# Side-chain changes in a minibinder for integration host factor subunit alpha

The target was integration host factor subunit alpha from Bacillota.

Target sequence: MNKNELLEKVSLASGLTKKESEAAINAFLETLTDVLKAGDKISLKGFGTFEVRTREARMGRNPRTGETMEIAASKVPAFKASSALKNVVNGK

Starting minibinder: SNGEWVRGMSREEKIKLLEFHYFLIDILLEKARGEKDEERRRRLLEVASAIRDRADEVIEELQ

Predicted structure:
């Protein structure tokens, strides 16, 4: 399923036009991006939580030189599904 | 347009749809508050208003 197909389903389910649904979904994605960029999280009741997880700096080896090098800390956006969503996916 | 589009929904499904409508409205209003471009702010508010009209139709069908 691509974004256009999703918007058609949202439009049908919400009673909105496709243009209105697109504006709402784009605003949602922009808001989600801004929240995660700020290091915050957003919880959607009955669905899950979008959050940022930190991967700590660690030591690795440079494959070309064999020298030990630091692999820098990084941030990874993540989703933690609620128990309600997990149940729905498993037919409960 | 007058609520017929929700007539086949259960009460629980209608309540969930209202939660979705209000969630989208809140997002659109927050984006509009921070939007400096007057034309884009107006468009965001117009969509929020359209969603409110759809939510009002769902509420009518819950009565």
């Amino acid at each position: 399923m691509n974004k256009n197909e999703l918007l058609e389903k949202v439009s049908l389910a919400s009673g909105l036009t496709k243009k209105e649904s697109e504006a709402a979904i784009n605003a949602f994605l922009e808001t989600l991006t801004d929240v995660l960029k700020a290091g915050d999280k957003i919880s959607l009741k009955g669905f899950g939580t979008f959050e940022v997880r930190t991967r700590e700096a660690r030591m690795g080896r440079n494959p070309r030189t064999g020298e030990t090098m630091e692999i820098a800390a990084s941030k990874v956006p993540a989703f933690k599904a609620s128990s309600a969503l997990k149940n729905v996916v498993n037919g409960k | 347009s007058n609520g017929e589009w929700v007539r086949g929904m259960s009460r629980e499904e209608k309540i969930k749809l209202l939660e979705f409508h209000y969630f989208l409205i809140d997002i659109l209003l927050e984006k509009a508050r921070g939007e400096k471009d007057e034309e884009r702010r107006r468009r965001l508010l117009e969509v929020a208003s359209a969603i409110r009209d759809r939510a009002d139709e769902v509420i009518e069908e819950l009565q």

Every gain, loss and neutral effect described here, like every structure, was estimated by computation rather than measured.

## Variant 1: W5D

W5D was predicted to be deleterious relative to the starting design, which served as the parent, the best design so far. Trp5, in a binder loop, had rested against Ser14 and Gly15 of the target. With aspartate there, the binder could not be placed reliably. A small, charged side chain was probably a poor substitute for a broad ring lying over exposed backbone.

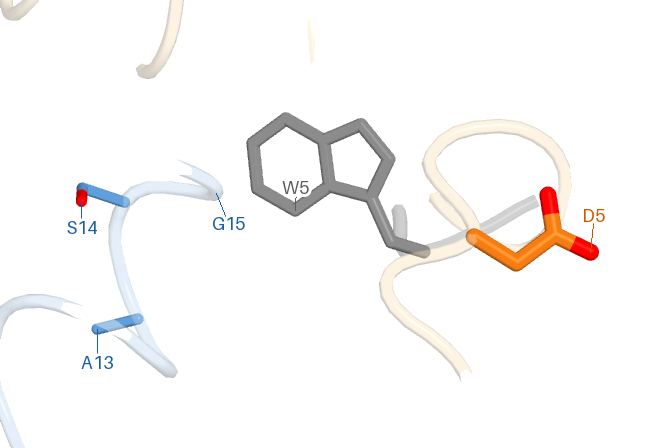
W5D beside target Ala13, Ser14 and Gly15, with the old side chain in gray, the new one in orange and target residues in blue. In every panel, a dashed line is a polar contact in that particular model; the description keeps to bonds found in a majority of the models.

## Variant 2: F23M

F23M, in the binder's first helix, ranked worse than the parent. Phe23 had packed against a hydrophobic patch formed by target Phe28 and Leu44. Methionine is also nonpolar, but it is flexible and lacks an aromatic face. That may explain the loss, although the variant's binding geometry was uncertain.

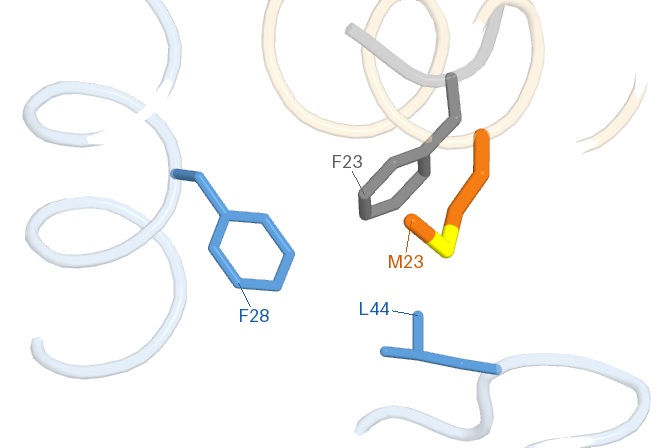
F23M with target Phe28 and Leu44.

## Variant 3: W5Y

Computed binding went down with W5Y. Tyrosine kept an aromatic ring in the loop that had covered target Ser14 and Gly15, yet no dependable arrangement of the complex emerged. Together with W5D, this suggested that the size and shape of the indole mattered, beyond aromatic character alone.

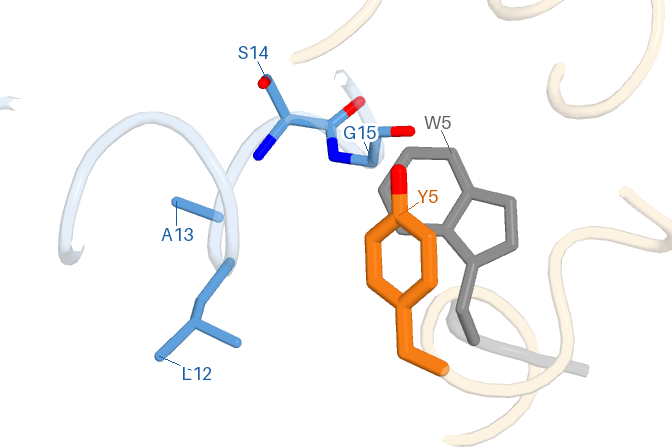
W5Y with target Leu12, Ala13, Ser14 and Gly15.

## Variant 4: L24Y

The L24Y variant was less likely to bind, by the model. Leu24 of the first helix had sat against target Ala24, whose methyl group allows a neighbouring helix to approach closely. A longer, rigid side chain with a polar tip may have fitted poorly there, but its contacts could not be assigned with confidence.

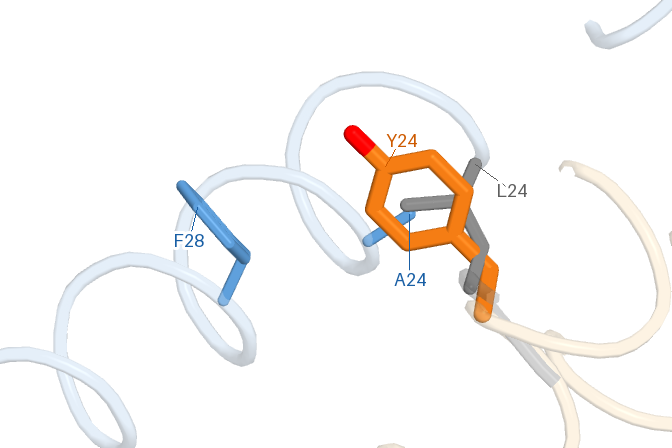
L24Y with target Ala24 and Phe28.

## Variant 5: I27W

I27W ranked far worse than the parent. Ile27, a helical turn beyond binder Leu24, had made nonpolar contact with target Ala27 and Phe28. The much larger tryptophan plausibly kept the helices from meeting. The modelled placement was too doubtful for its new neighbours to be read as an alternative site.

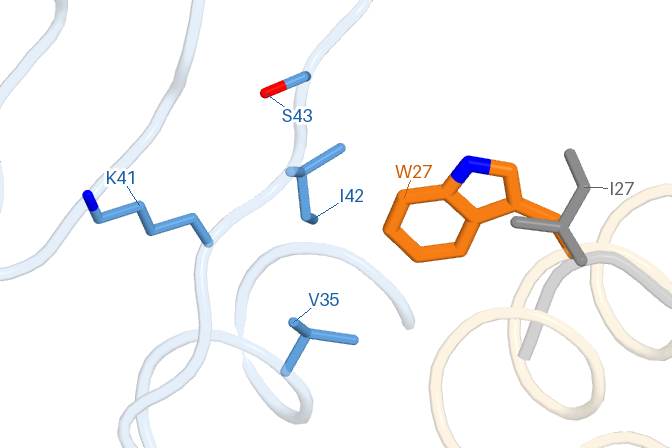
I27W with target Val35, Lys41, Ile42 and Ser43, the old binder superimposed on the new pose.

## Variant 6: I27S

I27S was predicted to be strongly deleterious. Serine removed most of the hydrocarbon that had met target Ala27 and Phe28, and the complex became ill defined. Since a bulky replacement and a small polar one both fared badly, this position appeared to need a nonpolar side chain of intermediate size.

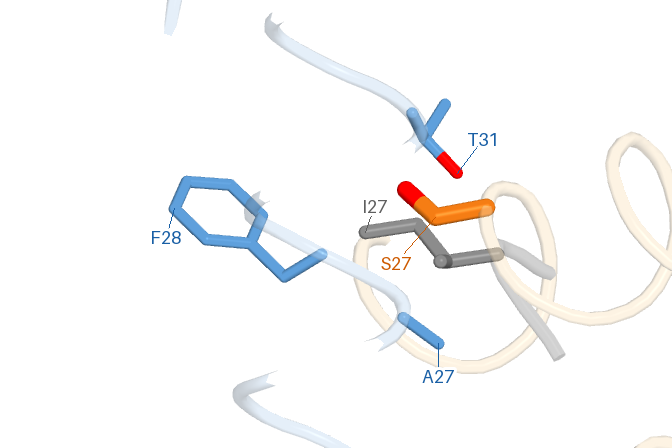
I27S with target Ala27, Phe28 and Thr31.

## Variant 7: I51Q

With I51Q, computed binding fell sharply. Ile51, in the binder's second helix, had leaned on Leu16 in a target loop, whereas the variant had no trustworthy docking position. Glutamine is longer and ends in an amide, which may have been costly to accommodate beside a leucine side chain that offers no hydrogen bonds.

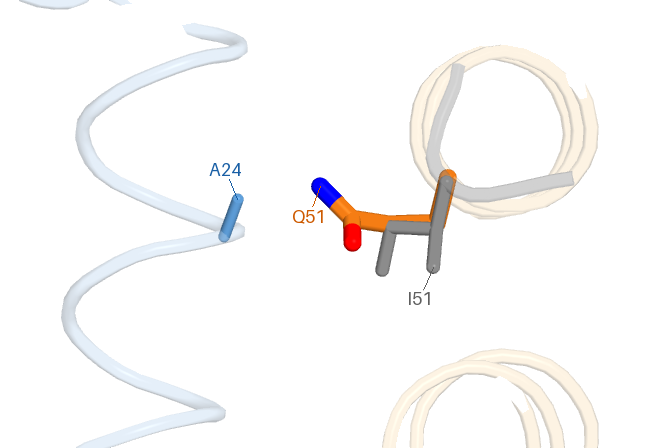
I51Q with target Ala24, the old binder superimposed on the new pose.

## Variant 8: K31R and D56Q

K31R and D56Q together were predicted to be beneficial, and both were carried into a new parent. In the first helix, Lys31 had packed against target Glu30 and formed salt bridges with Glu30 and Asp34. Arg31 preserved these interactions, and its broad guanidinium group may have suited the neighbouring carboxylates better. Position 56, in the second helix, made no lasting target contact as either residue. Neither change was tested alone, so the gain could not be apportioned.

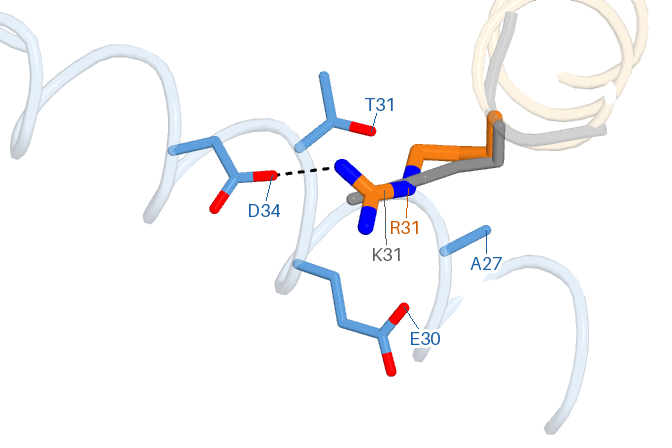
K31R with target Ala27, Glu30, Thr31 and Asp34.

## Variant 9: R43E

R43E ranked better, and this variant became the parent. Neither arginine nor glutamate at this second-helix position engaged the target steadily, so direct contacts did not explain the result. Arg43 had ended a run of arginines in the binder, and reversing its charge may have eased repulsion within the helix.

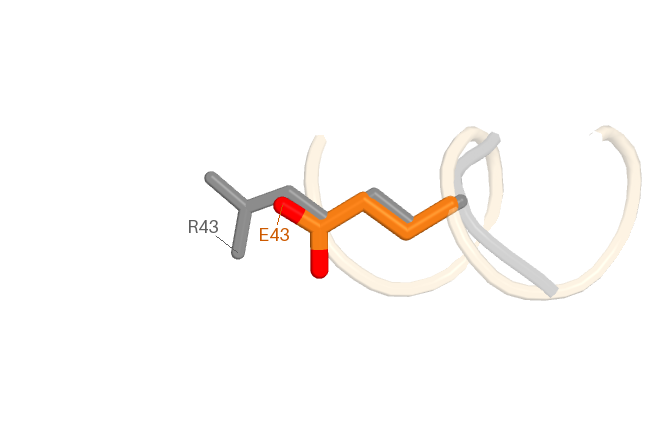
R43E, with no target residue near enough to be drawn.

## Variant 10: F20Y

The F20Y variant was predicted to bind more weakly. Phe20, in the first helix, had only grazed target Val10 and Ser14, and Tyr20 brushed target Lys45 instead. Elsewhere, binder His21 lost its hydrogen bond to the Ser14 backbone, while binder Leu24 and Leu28 came away from target Ala24. The added hydroxyl seemed to shift how the helix sat, disturbing contacts well beyond its own.

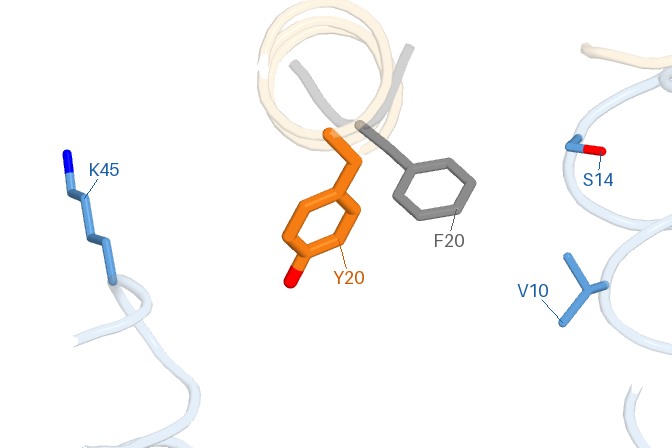
F20Y with target Val10, Ser14 and Lys45.

## Variant 11: R31Q

R31Q lowered computed binding. In the parent, Arg31 lay against target Ala27 and Glu30, hydrogen-bonded to Thr31 and formed salt bridges with Glu30 and Asp34. Gln31 retained the Ala27 contact and the hydrogen bond but gave up the interactions with the acidic residues. Positive charge and reach therefore appeared to contribute something that a neutral amide could not.

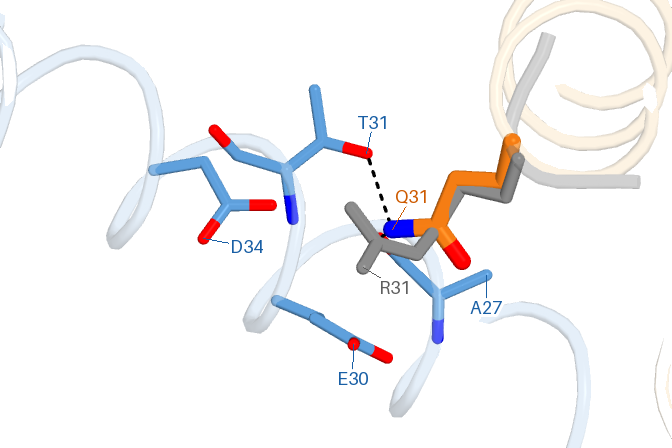
R31Q with target Ala27, Glu30, Thr31 and Asp34.

## Variant 12: F23M

F23M, now made in the parent carrying K31R, R43E and D56Q, again ranked worse. This time the contacts could be read: Met23 still met target Phe28 but no longer packed against Leu44. The phenyl ring's advantage probably lay in spanning the patch from the target's helix to its strand.

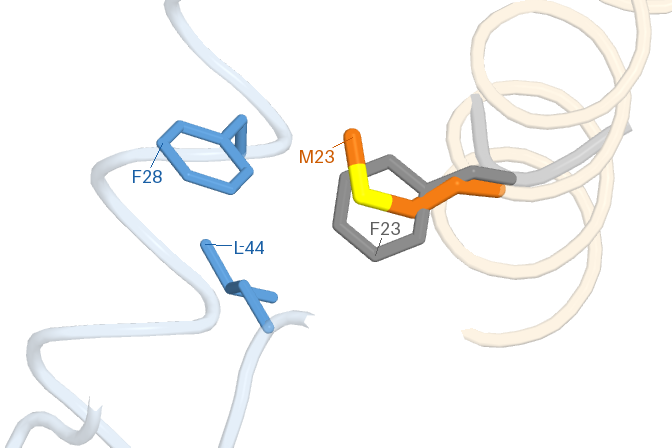
F23M beside target Phe28 and Leu44.

## Variant 13: H21L

H21L made the design far less likely to bind, by the model. His21, in the first helix, had hydrogen-bonded to the backbone of target Ser14. The leucine side chain could not do so and found no stable contact. Binder Leu24 and Leu28 also lost their packing against target Ala24, and a new contact between binder Arg54 and target Leu16 did not compensate. The hydrogen bond may have helped hold the helix in register.

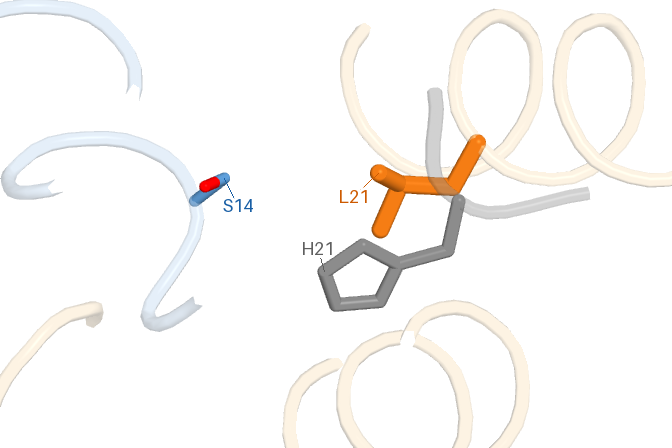
H21L with target Ser14.

## Variant 14: L28K

L28K was predicted to weaken binding greatly. Leu28 of the first helix had covered target Ala24 and Ala27, and with lysine the binder's position became uncertain. These alanine side chains offer nothing to neutralize or solvate an ammonium group, so placing a charge against them was probably unfavorable.

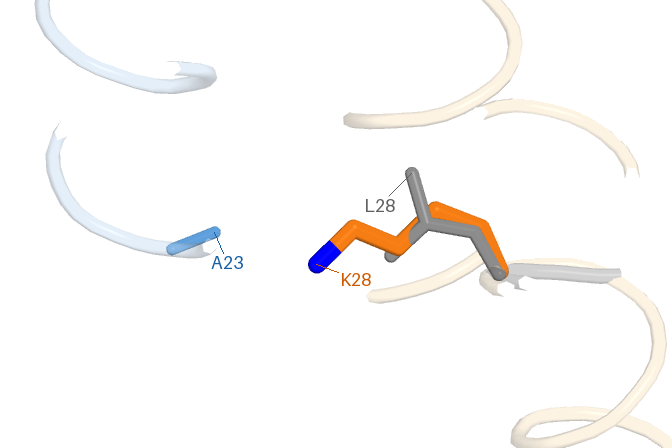
L28K with target Ala23, the old binder superimposed on the new pose.

## Variant 15: F20Y and L28F

The combination of F20Y and L28F ranked far worse. The parent's Phe20 had lightly touched target Val10 and Ser14, and its Leu28 had fitted against Ala24 and Ala27, but the variant gave no reliable complex. F20Y alone had been less damaging, which suggested that a rigid ring at position 28 added to the penalty, at least alongside Tyr20.

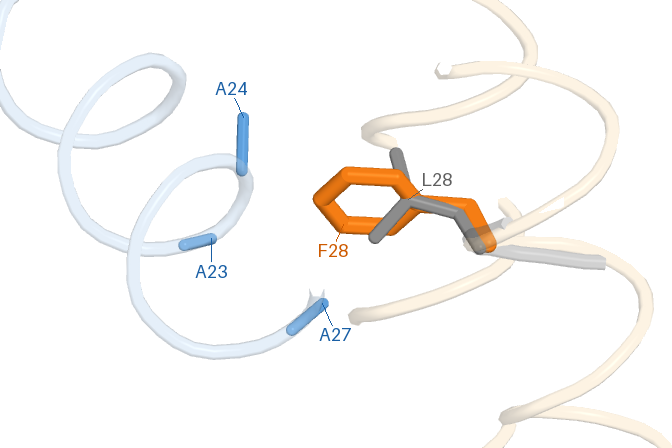
L28F with target Ala23, Ala24 and Ala27.

## Variant 16: W5Q and L28W

W5Q with L28W sent computed binding steeply down. One change removed the indole from target Ser14 and Gly15, and the other introduced an indole where leucine had met Ala24 and Ala27. No well-defined binding mode remained. Lost loop packing and crowding between the helices were both consistent with earlier variants, but their effects could not be separated.

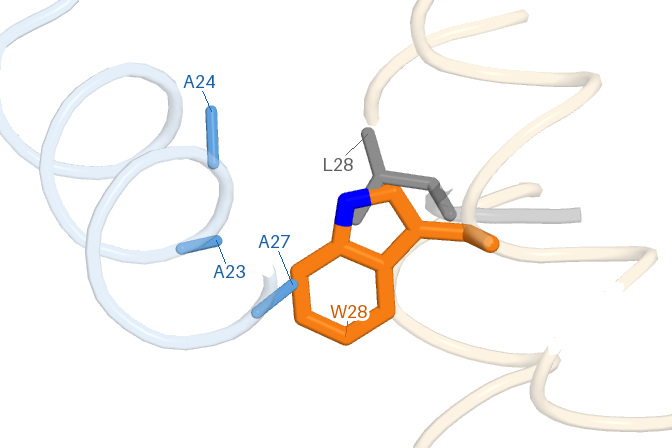
L28W with target Ala23, Ala24 and Ala27.

## Variant 17: I51T

The I51T variant was predicted to bind more tightly and became the parent. Thr51 only skimmed target Leu16, against which isoleucine had packed. Binder Val47 also lost its contact with target Ala23, as did binder Ala50 with target Glu20, so the contacts did not account for the gain. Unlike the glutamine tried earlier, threonine is short and keeps isoleucine's beta branch. Compact shape may thus have mattered more here than hydrophobicity.

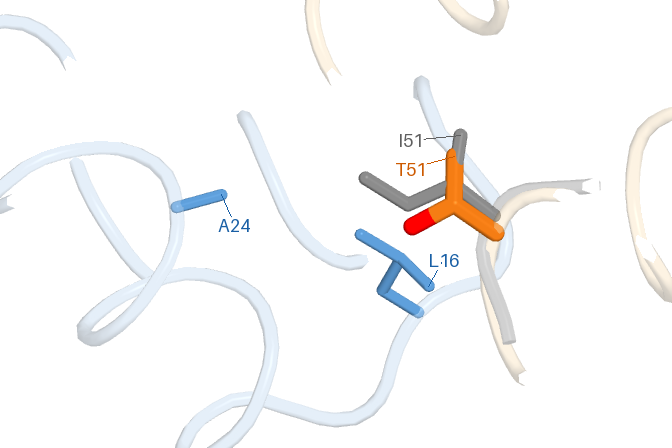
I51T with target Leu16 and Ala24.

## Variant 18: L24I

L24I was predicted to be roughly neutral and was not retained. Ile24 made only glancing contact with target Ala24, where leucine had packed, and binder Leu28 lost its contact with the same alanine. Set beside L24Y, the result suggested that this position tolerated a reshaped aliphatic side chain more readily than a large aromatic one.

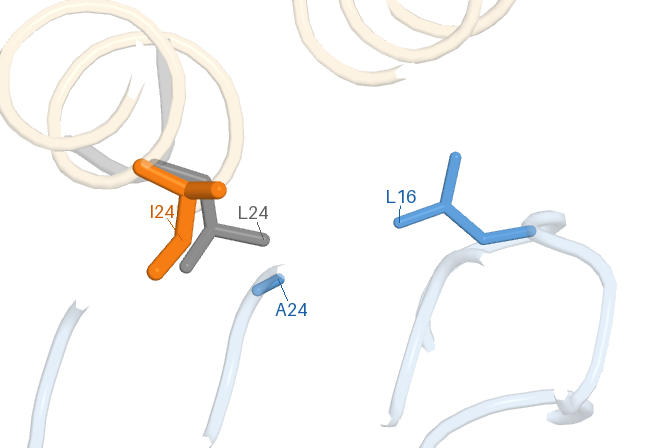
L24I with target Leu16 and Ala24.

## Variant 19: I27S and V47T

I27S combined with V47T ranked far worse, leaving the parent unchanged. Ser27 still touched target Ala27 but no longer reached Phe28. In the second helix, Thr47 packed against target Glu20 as valine had, while in the first, Leu28 gained a contact with target Ala27. The serine was the likelier cause, having been strongly deleterious alone in the starting design, although a contribution from V47T could not be excluded.

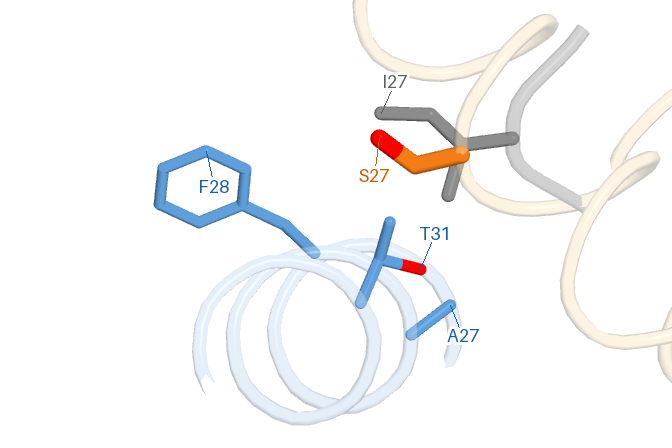
I27S beside target Ala27, Phe28 and Thr31.

## The resulting design and the target's preferences

The best design overall was variant 17, which carried K31R, R43E, I51T and D56Q. It ranked far better than the starting design, and its interface was predicted with confidence.

Final sequence: SNGEWVRGMSREEKIKLLEFHYFLIDILLERARGEKDEERRRELLEVASATRDRAQEVIEELQ

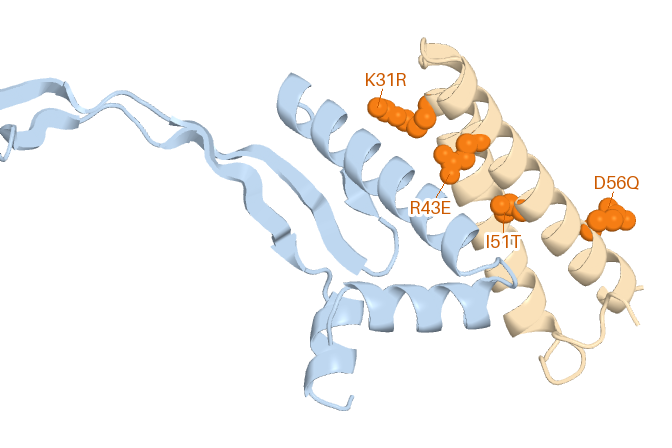
The whole final complex, with the target in pale blue, the binder in pale orange and the side chains that differ from the start as orange spheres.

The predictions favored a first helix with a closely fitted nonpolar face. Binder Phe23 spanned target Phe28 and Leu44, Ile27 met Ala27 and Phe28, and Leu24 and Leu28 rested on Ala24. An aromatic ring was preferred at position 23, and medium-sized aliphatic side chains at 24, 27 and 28. Variants that put aromatic bulk at those aliphatic positions, serine at 27 or lysine at 28 all ranked lower.

Polar interactions flanked this face. On one side, the model favored a long, positive side chain at binder position 31 for target Glu30 and Asp34, with binder Arg40 also pairing with Glu30. On the other, it favored the hydrogen bond from binder His21 to the target's Ser14 backbone, Trp5 over Ser14 and Gly15, and phenylalanine rather than tyrosine at position 20, also against Ser14. Removing the charge, the hydrogen bond or the indole each reduced predicted binding.

In the second helix, binder Val47 met target Glu20 and binder Arg54 met target Gly15, though neither position was tested alone. At position 51, compact threonine was preferred to isoleucine, and glutamine was strongly disfavored. The preference for glutamate at position 43 showed that a residue with no steady target contact could also improve computed binding.